# Fitting an antibody to a fungal cullin neddylation protein

A leucine sits in a greasy patch on the helices of our target, a "defective in cullin neddylation" protein from the fungal family Neocallimastigaceae. The starting binder, an antibody Fv, covers that leucine with a light-chain loop, while its heavy chain meets a more charged surface nearby. Every structure and outcome here comes from a prediction model, so each is an informed guess rather than a measurement.

The target, possibly one domain of the full protein: MDFFRSMKNKIPSLREELNDSEIFKKIYRFAFLFGRQETQRSLELDIAIGLWQLLLPNKFKHLELWCDYLQNEYKRAISRDTWNLLLEFVNTVDEKMTNYDADGAWPVLIDNFVEYAKPIINNEN

The starting antibody: VH: EVQLQQSGPELVKPGASVKMSCKASGYTFTDYQMHWVKQKPGQGLEWIGYIFARPGTTKYNEKFKGKATLTSDKSSSTAYMELSSLASEDSAVYYCARLGRTGSLDYWGQGTLVTVSA VL: NIMMTQSPSSLAVSAGEKVTMSCKSSQSGPLGLIILLLTAWYQQKPGQSPKLLIYWLSTRASGVPDRFTGSGSGTDFTLTISSVQAEDLAVYYCHQSLLSSTFGGGTKLEIK

Co-folded model of the target and the binder:
């Protein structure tokens, strides 16, 4: 309910709390509900990107590429499933995505991002 | 240390084009967006656009579409901006600046002065 | 497009005085709050390139003295200098970079 108001009033201390993985996961999952319009099941793309830029700097190596991909290739609202599983992707898939399992239970959007991103990140020194 | 070294000043005639460069060092060029900013003498900062070298994508301020063209060369870690159909209102200092992980422009070049004179 | 409106356009103060300058975004609602939390401030001294001063609304960039503080509420952001020094003579710009980039018009600070 008051996620954004709480963040505004506690930004310095929230940065420290965001380093605790259990607290971070709760804040991350709650941010979807707070950012979503009450009449919608999905999160508007601009809001999703902004929230990711608030929550994932220094946690997701490819944050900028992910946001760029969404703005140029995907251009749609974000499902709750995609939102939740992006954090799992960040926590479990290596920087070069060598351990990504395309046959796993990943959302189609994340599968498509990996297919798009692997040649770009792995073909540059 | 991160450095952005821009090409030298340009004196050009109306109607001509100019291409300036911004050479990056001290970081992985393809991991960051390079932004371009205009500043007329005695005036404020105006965002032109960016290039993201890794995917090869660009975004422009609508005001500069058709005026500015952003490109890069990954092998030399250099971003370029070309300004076309130059007019007196294009006389300005042009900065390149890196968009950092925090979403802010954390390193700036020294600027390239463009003077358009008949 | 998101507009950033700064005020005042200029001000002059004596060394040691407190200075507050303001920036207002045209975007409200949840997206407006995200913009608030991602705002930055830049300092441009005469003849120099801009330099990052504050990011994420209130976080000082490396090497920035603690007399500089950023804050904000709703669509309104402020930069405060608690005790102005002679070297603080500059133009200050607010900035947002969500989706695209917008600068405020600048606030020129002069020292009497």

Residues are numbered sequentially along each chain, not by an antibody convention. Each candidate is made from the best design so far, the incumbent, and compared with it.

Candidate 1. Heavy-chain Pro55, in CDR-H2, rests against target Leu65. What happens on swapping proline 55 to leucine? Result: the swap is predicted to be severely damaging, and the model finds no dependable way to seat the antibody. Leucine is also hydrophobic, so greasiness alone seems insufficient. Proline's ring restricts the backbone and may hold this loop in shape.

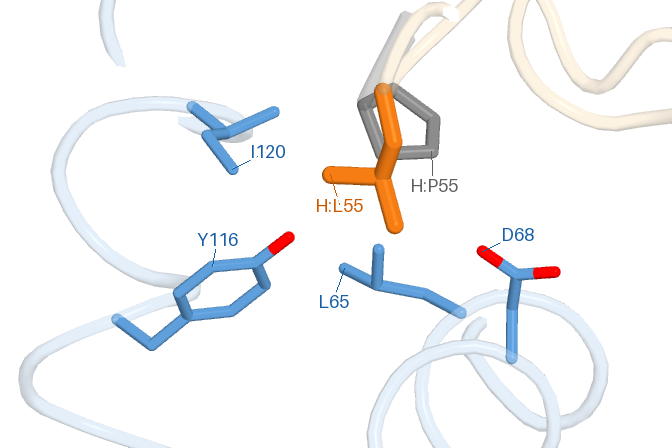
Heavy-chain proline 55 to leucine near target Leu65, Asp68, Tyr116 and Ile120, with the old side chain gray, the new one orange and target residues blue. Dashes in these pictures mark polar contacts in a single prediction; the discussion ignores those that don't recur across predictions.

Candidate 2. Light-chain Trp56, in CDR-L2, lies against target Arg15 and Pro57. How does tryptophan 56 to isoleucine fare alongside heavy-chain proline 55 to arginine, at the contact with target Leu65? Result: the calculation strongly disfavors the pair, and the binding geometry becomes uncertain. Losing the proline could be explanation enough, so we learn little about the tryptophan.

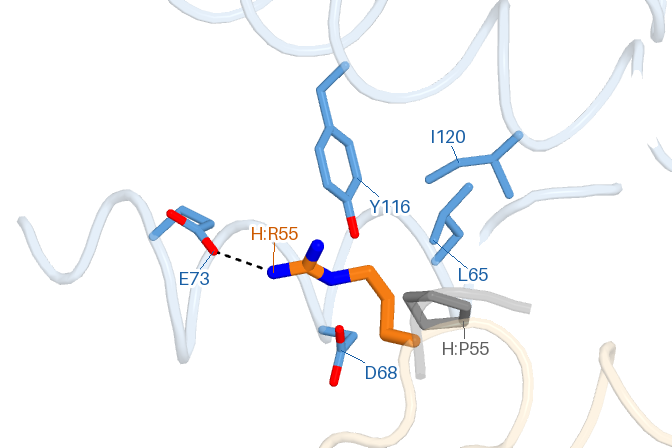
Heavy-chain proline 55 to arginine, with target Leu65, Asp68, Tyr116 and Ile120.

Candidate 3. Heavy-chain Phe52 spreads its ring across target Glu64, Leu65 and Asp68, sharing Leu65 with heavy-chain Pro55. What if phenylalanine 52 to methionine accompanies proline 55 to leucine? Result: binding is predicted to weaken greatly, with no trustworthy arrangement of the complex. Flexible methionine does not rescue the leucine swap, and its own effect stays hidden.

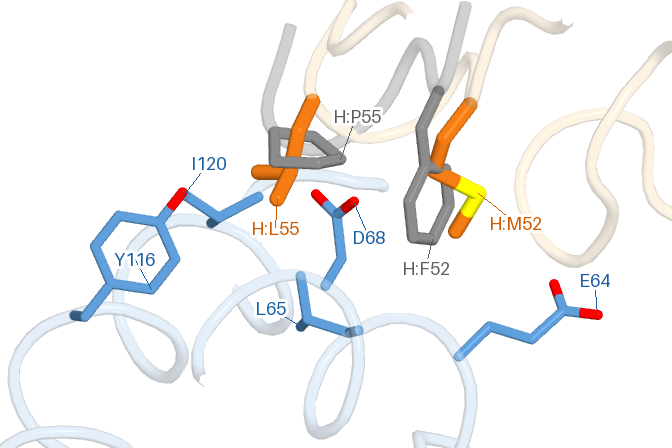
Heavy-chain phenylalanine 52 to methionine and proline 55 to leucine, near target Glu64, Leu65 and Asp68.

Candidate 4. Heavy-chain Arg54 leans on target Ile120 and Glu124, hydrogen bonding to the backbone of the first and forming a salt bridge with the second. What comes of arginine 54 to tyrosine, with neighboring proline 55 to glutamate over target Leu65? Result: this is predicted to be very damaging, and the antibody's placement is unresolved. The swaps remove the proline and a positive charge while adding an acid near target Asp68, any of which could hurt.

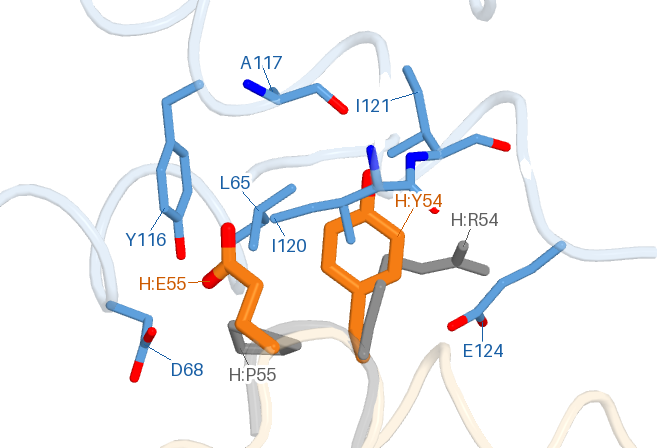
Heavy-chain arginine 54 to tyrosine and proline 55 to glutamate, overlaid on the incumbent's pose beside target Leu65, Asp68, Ile120 and Glu124.

Candidate 5. Light-chain Leu37, in CDR-L1, touches target Lys8, Ile11 and Leu54, the leucine of the greasy patch. How does leucine 37 to valine do with heavy-chain proline 55 to leucine, against target Leu65? Result: the combination is heavily disfavored by the calculation, which again cannot settle on a complex. The proline swap does this unaided, so the valine cannot be judged here.

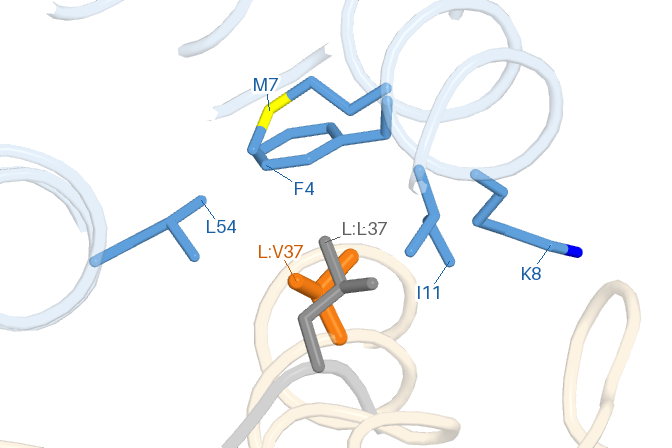
Light-chain leucine 37 to valine, with target Phe4, Lys8, Ile11 and Leu54.

Candidate 6. Heavy-chain Arg101, in CDR-H3, forms a salt bridge with target Glu64 but sits near the like charge of target Lys61. Light-chain Leu57 only grazes target Ile11. What do arginine 101 to tryptophan and leucine 57 to valine do? Result: they are predicted to weaken binding sharply, leaving no reliable structure to inspect. A bulky ring may suit this charged spot poorly, though the valine could also contribute.

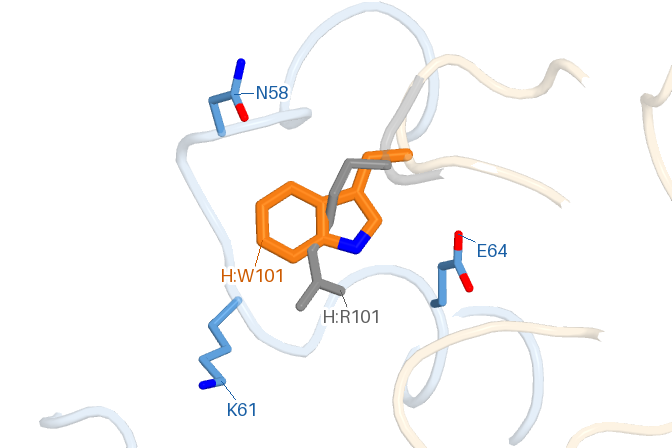
Heavy-chain arginine 101 to tryptophan, near target Asn58, Lys61 and Glu64.

Candidate 7. Heavy-chain Tyr50 just brushes target Asp68 and Gln71. What about tyrosine 50 to phenylalanine, with heavy-chain arginine 101 to methionine between target Lys61 and Glu64? Result: the calculation disfavors the pair. Phe50 still skims target Asp68, while Met101 has no salt bridge and hardly reaches target Pro57 and Lys61. Heavy-chain Arg54 loses its hydrogen bond to target Ile120, and light-chain Leu37 leaves target Ile11. Position 101 may need a polar tip, but neither swap is tested alone.

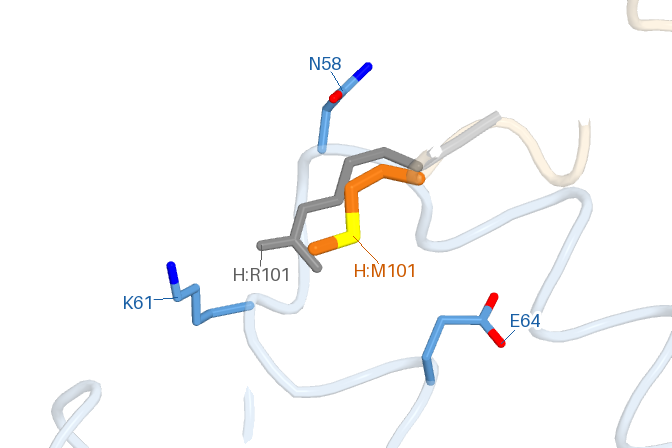
Heavy-chain arginine 101 to methionine, with target Asn58, Lys61 and Glu64.

Candidate 8. Heavy-chain Asp31, in CDR-H1, makes a salt bridge with target Lys61. What is the effect of aspartate 31 to tyrosine? Result: it is predicted to be tolerated, with no real gain, so the incumbent stays. Tyr31 instead lies against target Glu124 and hydrogen bonds to it. Heavy-chain Arg54 trades its bond with target Ile120 for one with His62, and heavy-chain Arg101 finds the backbone of target Pro57. The new contacts seem to offset the lost ones.

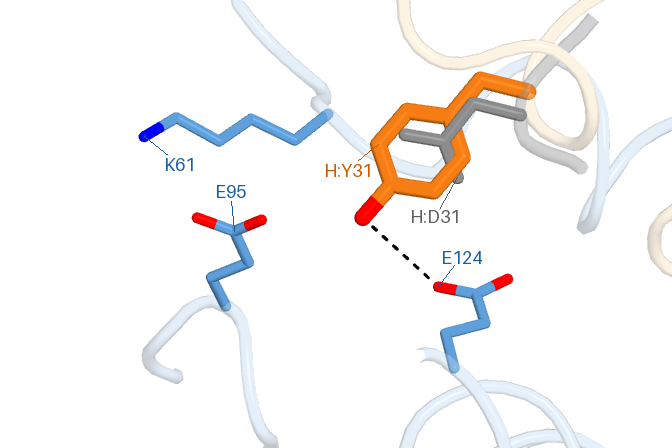
Heavy-chain aspartate 31 to tyrosine, with target Lys61, Glu95 and Glu124.

Candidate 9. Heavy-chain Thr57 touches and hydrogen bonds to target Asp68, while heavy-chain Phe52 covers target Glu64, Leu65 and Asp68. How do phenylalanine 52 to tyrosine and threonine 57 to serine compare? Result: predicted binding is about unchanged, and neither swap is kept. Tyr52 preserves the ring's contacts and adds a hydrogen bond to the backbone of target Leu65. Ser57 retains the bond to target Asp68, although heavy-chain Arg101 loses its salt bridge. Keeping the ring and the hydroxyl probably preserves what matters.

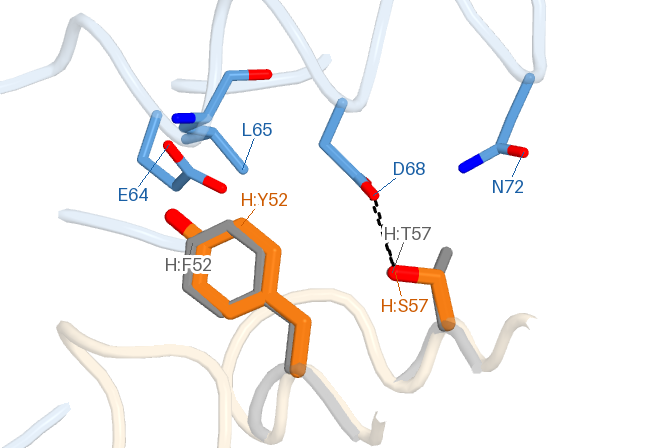
Heavy-chain phenylalanine 52 to tyrosine and threonine 57 to serine, near target Glu64, Leu65, Asp68 and Asn72.

Candidate 10. Light-chain Leu36 rests on target Lys8. What follows from leucine 36 to isoleucine, plus heavy-chain phenylalanine 52 to valine on the helix bearing target Leu65? Result: the pair is predicted to be highly damaging, and no convincing complex emerges. Valine is probably too small to cover what the ring covers, but the isoleucine may share the blame.

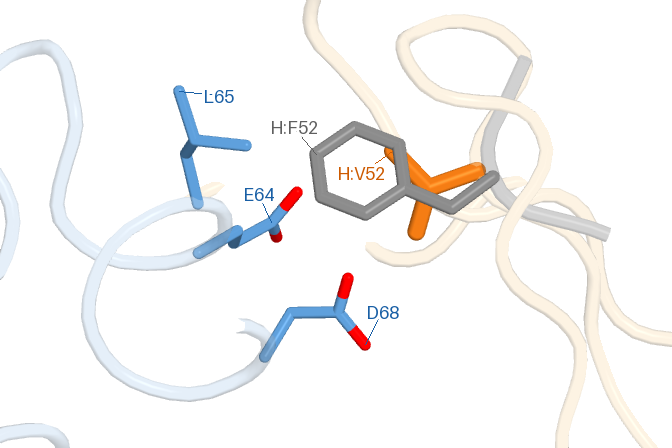
Heavy-chain phenylalanine 52 to valine, with target Glu64, Leu65 and Asp68.

Candidate 11. Light-chain Leu31, in CDR-L1, sits against target Asp46 and Ile47. What does leucine 31 to lysine do? Result: it is predicted to strengthen binding, and this candidate becomes the incumbent. Lys31 forms a salt bridge with target Asp46, and light-chain Leu99 gains contact with target Gln71. With target Glu44 also nearby, this acidic rim of the greasy patch plausibly prefers a positive charge to a hydrocarbon.

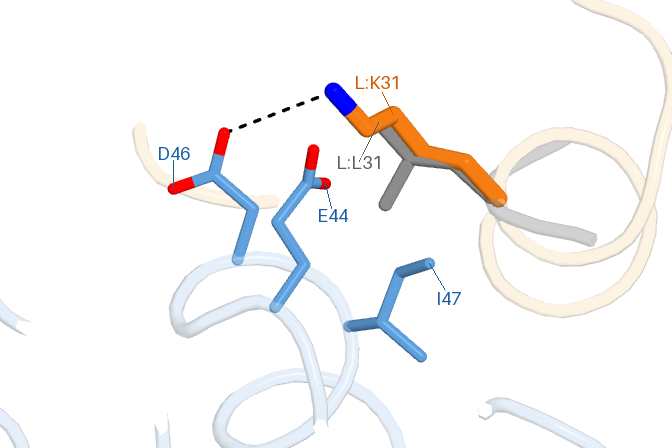
Light-chain leucine 31 to lysine, beside target Glu44, Asp46 and Ile47.

Candidate 12. Heavy-chain Asp31 pairs with target Lys61, and light-chain Leu37 touches target Lys8, Ile11 and Leu54. How do aspartate 31 to asparagine and leucine 37 to valine fare? Result: the calculation disfavors them. Asn31 gives up the salt bridge and merely grazes target Glu64, while Val37 exchanges target Ile11 for Phe4. Heavy-chain Arg54 also loses its bond to target Ile120. Unlike tyrosine, asparagine offers little in return for the lost bridge, but the shorter valine could equally be responsible.

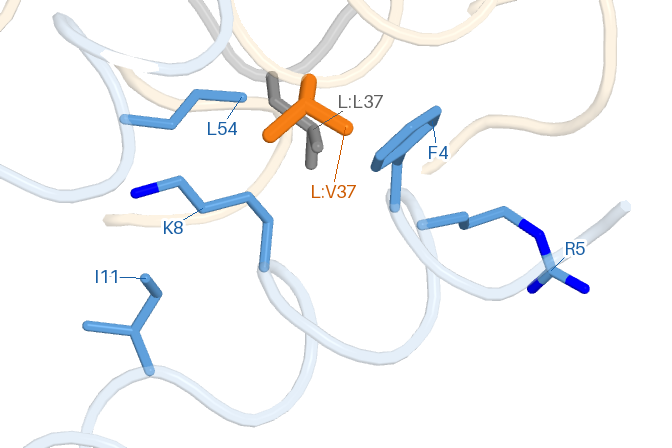
Light-chain leucine 37 to valine, among target Phe4, Lys8, Ile11 and Leu54.

Candidate 13. Light-chain Ile34 nestles among target Ile47, Gly50, Leu51 and Leu54. What about its isomer, through isoleucine 34 to leucine? Result: binding is predicted to weaken. Leu34 keeps the other contacts but loses target Leu54, and a new contact between light-chain Pro30 and target Ile47 does not compensate. The side chains are the same size, so the position of the branch likely decides the fit.

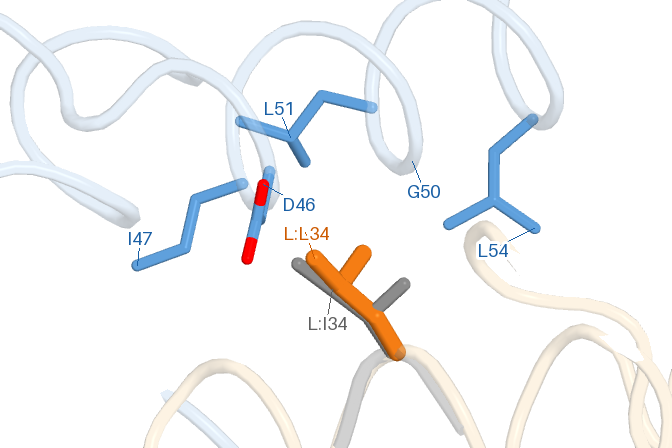
Light-chain isoleucine 34 to leucine, with target Ile47, Gly50, Leu51 and Leu54.

Candidate 14. Light-chain Leu99, in CDR-L3, touches target Asp46, Ile49 and Gln71. What happens with leucine 99 to lysine, plus heavy-chain phenylalanine 52 to leucine over target Glu64, Leu65 and Asp68? Result: the calculation strongly disfavors the pair, and the antibody shifts on the target. Lys99 makes a salt bridge with target Asp46 but leaves Ile49 and Gln71, while Leu52 holds only target Asp68. The bridge apparently cannot repay the packing lost across both positions.

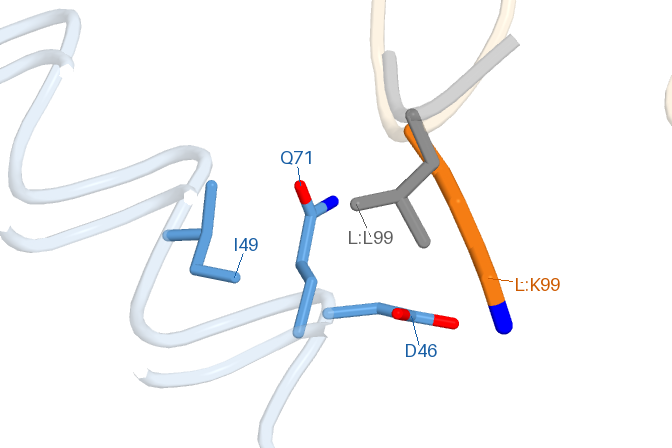
Light-chain leucine 99 to lysine, near target Asp46, Ile49 and Gln71.

Candidate 15. Heavy-chain Gly103, in CDR-H3, has no consistent contact with the target, and light-chain Leu33 touches target Phe4 and Phe34. What do glycine 103 to glutamine and leucine 33 to phenylalanine bring? Result: together they are predicted to be advantageous, and both pass into the new incumbent. Gln103 lies against target Gln53 and hydrogen bonds to it. Phe33 keeps both aromatic neighbors and also reaches target Met7, while heavy-chain Arg101 gains a bond to the backbone of target Lys61. Each larger side chain seems to fill space with matching chemistry, though the credit cannot be divided.

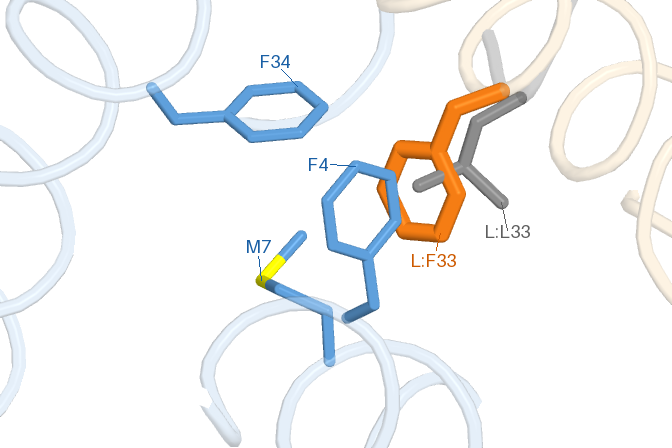
Light-chain leucine 33 to phenylalanine, with target Phe4, Met7 and Phe34.

Candidate 16. Light-chain Pro30 touches target Phe34, and light-chain Trp56 lies on target Arg15 and Pro57. How do proline 30 to leucine and tryptophan 56 to glutamine fare? Result: the pair is predicted to be tolerated but no better, so the incumbent stands. Leu30 extends to target Gly35 and Ile47, whereas Gln56 only skims target Gln53 and Pro57, and light-chain Phe33 loses target Met7. Gains and losses may cancel.

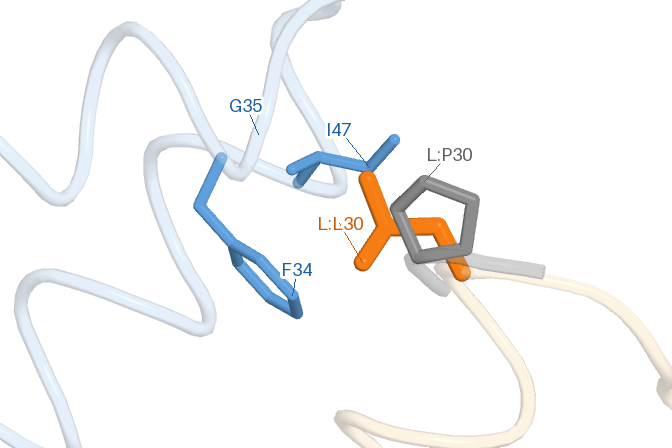
Light-chain proline 30 to leucine, beside target Phe34, Gly35 and Ile47.

The best design overall is candidate 15, which carries light-chain leucine 31 to lysine, light-chain leucine 33 to phenylalanine and heavy-chain glycine 103 to glutamine. The calculation favors it far above the start and is confident in its interface.

Its sequence: VH: EVQLQQSGPELVKPGASVKMSCKASGYTFTDYQMHWVKQKPGQGLEWIGYIFARPGTTKYNEKFKGKATLTSDKSSSTAYMELSSLASEDSAVYYCARLGRTQSLDYWGQGTLVTVSA VL: NIMMTQSPSSLAVSAGEKVTMSCKSSQSGPKGFIILLLTAWYQQKPGQSPKLLIYWLSTRASGVPDRFTGSGSGTDFTLTISSVQAEDLAVYYCHQSLLSSTFGGGTKLEIK

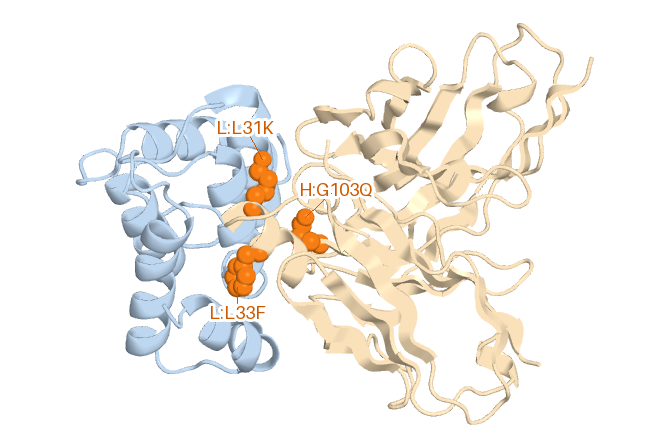
The final complex, with the target pale blue, the antibody pale orange and side chains that differ from the start as orange spheres.

So what does this target want? On the light chain, the predictions favor well-fitted hydrophobic side chains over the greasy patch: Ile34 and leucines 37 and 38 against target Leu54, Phe33 by target Phe4, Met7 and Phe34, and Leu99 on target Ile49. At the acidic rim they favor Lys31, which pairs with both target Glu44 and Asp46 in the final model.

On the heavy chain, they favor Pro55 and an aromatic ring at 52 over target Leu65, with a hydroxyl at 57 for target Asp68. Long polar side chains suit CDR-H3, where Gln103 meets target Gln53 and Arg101 reaches target Glu64 and the backbone of target Pro57, Phe60 and Lys61. Heavy-chain position 31 and light-chain positions 30 and 56 appear more forgiving.

The clearest things to avoid are replacing heavy-chain Pro55 and putting leucine at light-chain position 34. The predictions also discourage non-aromatic side chains at heavy-chain 52 and hydrophobic ones at heavy-chain 101, though that evidence comes only from paired swaps.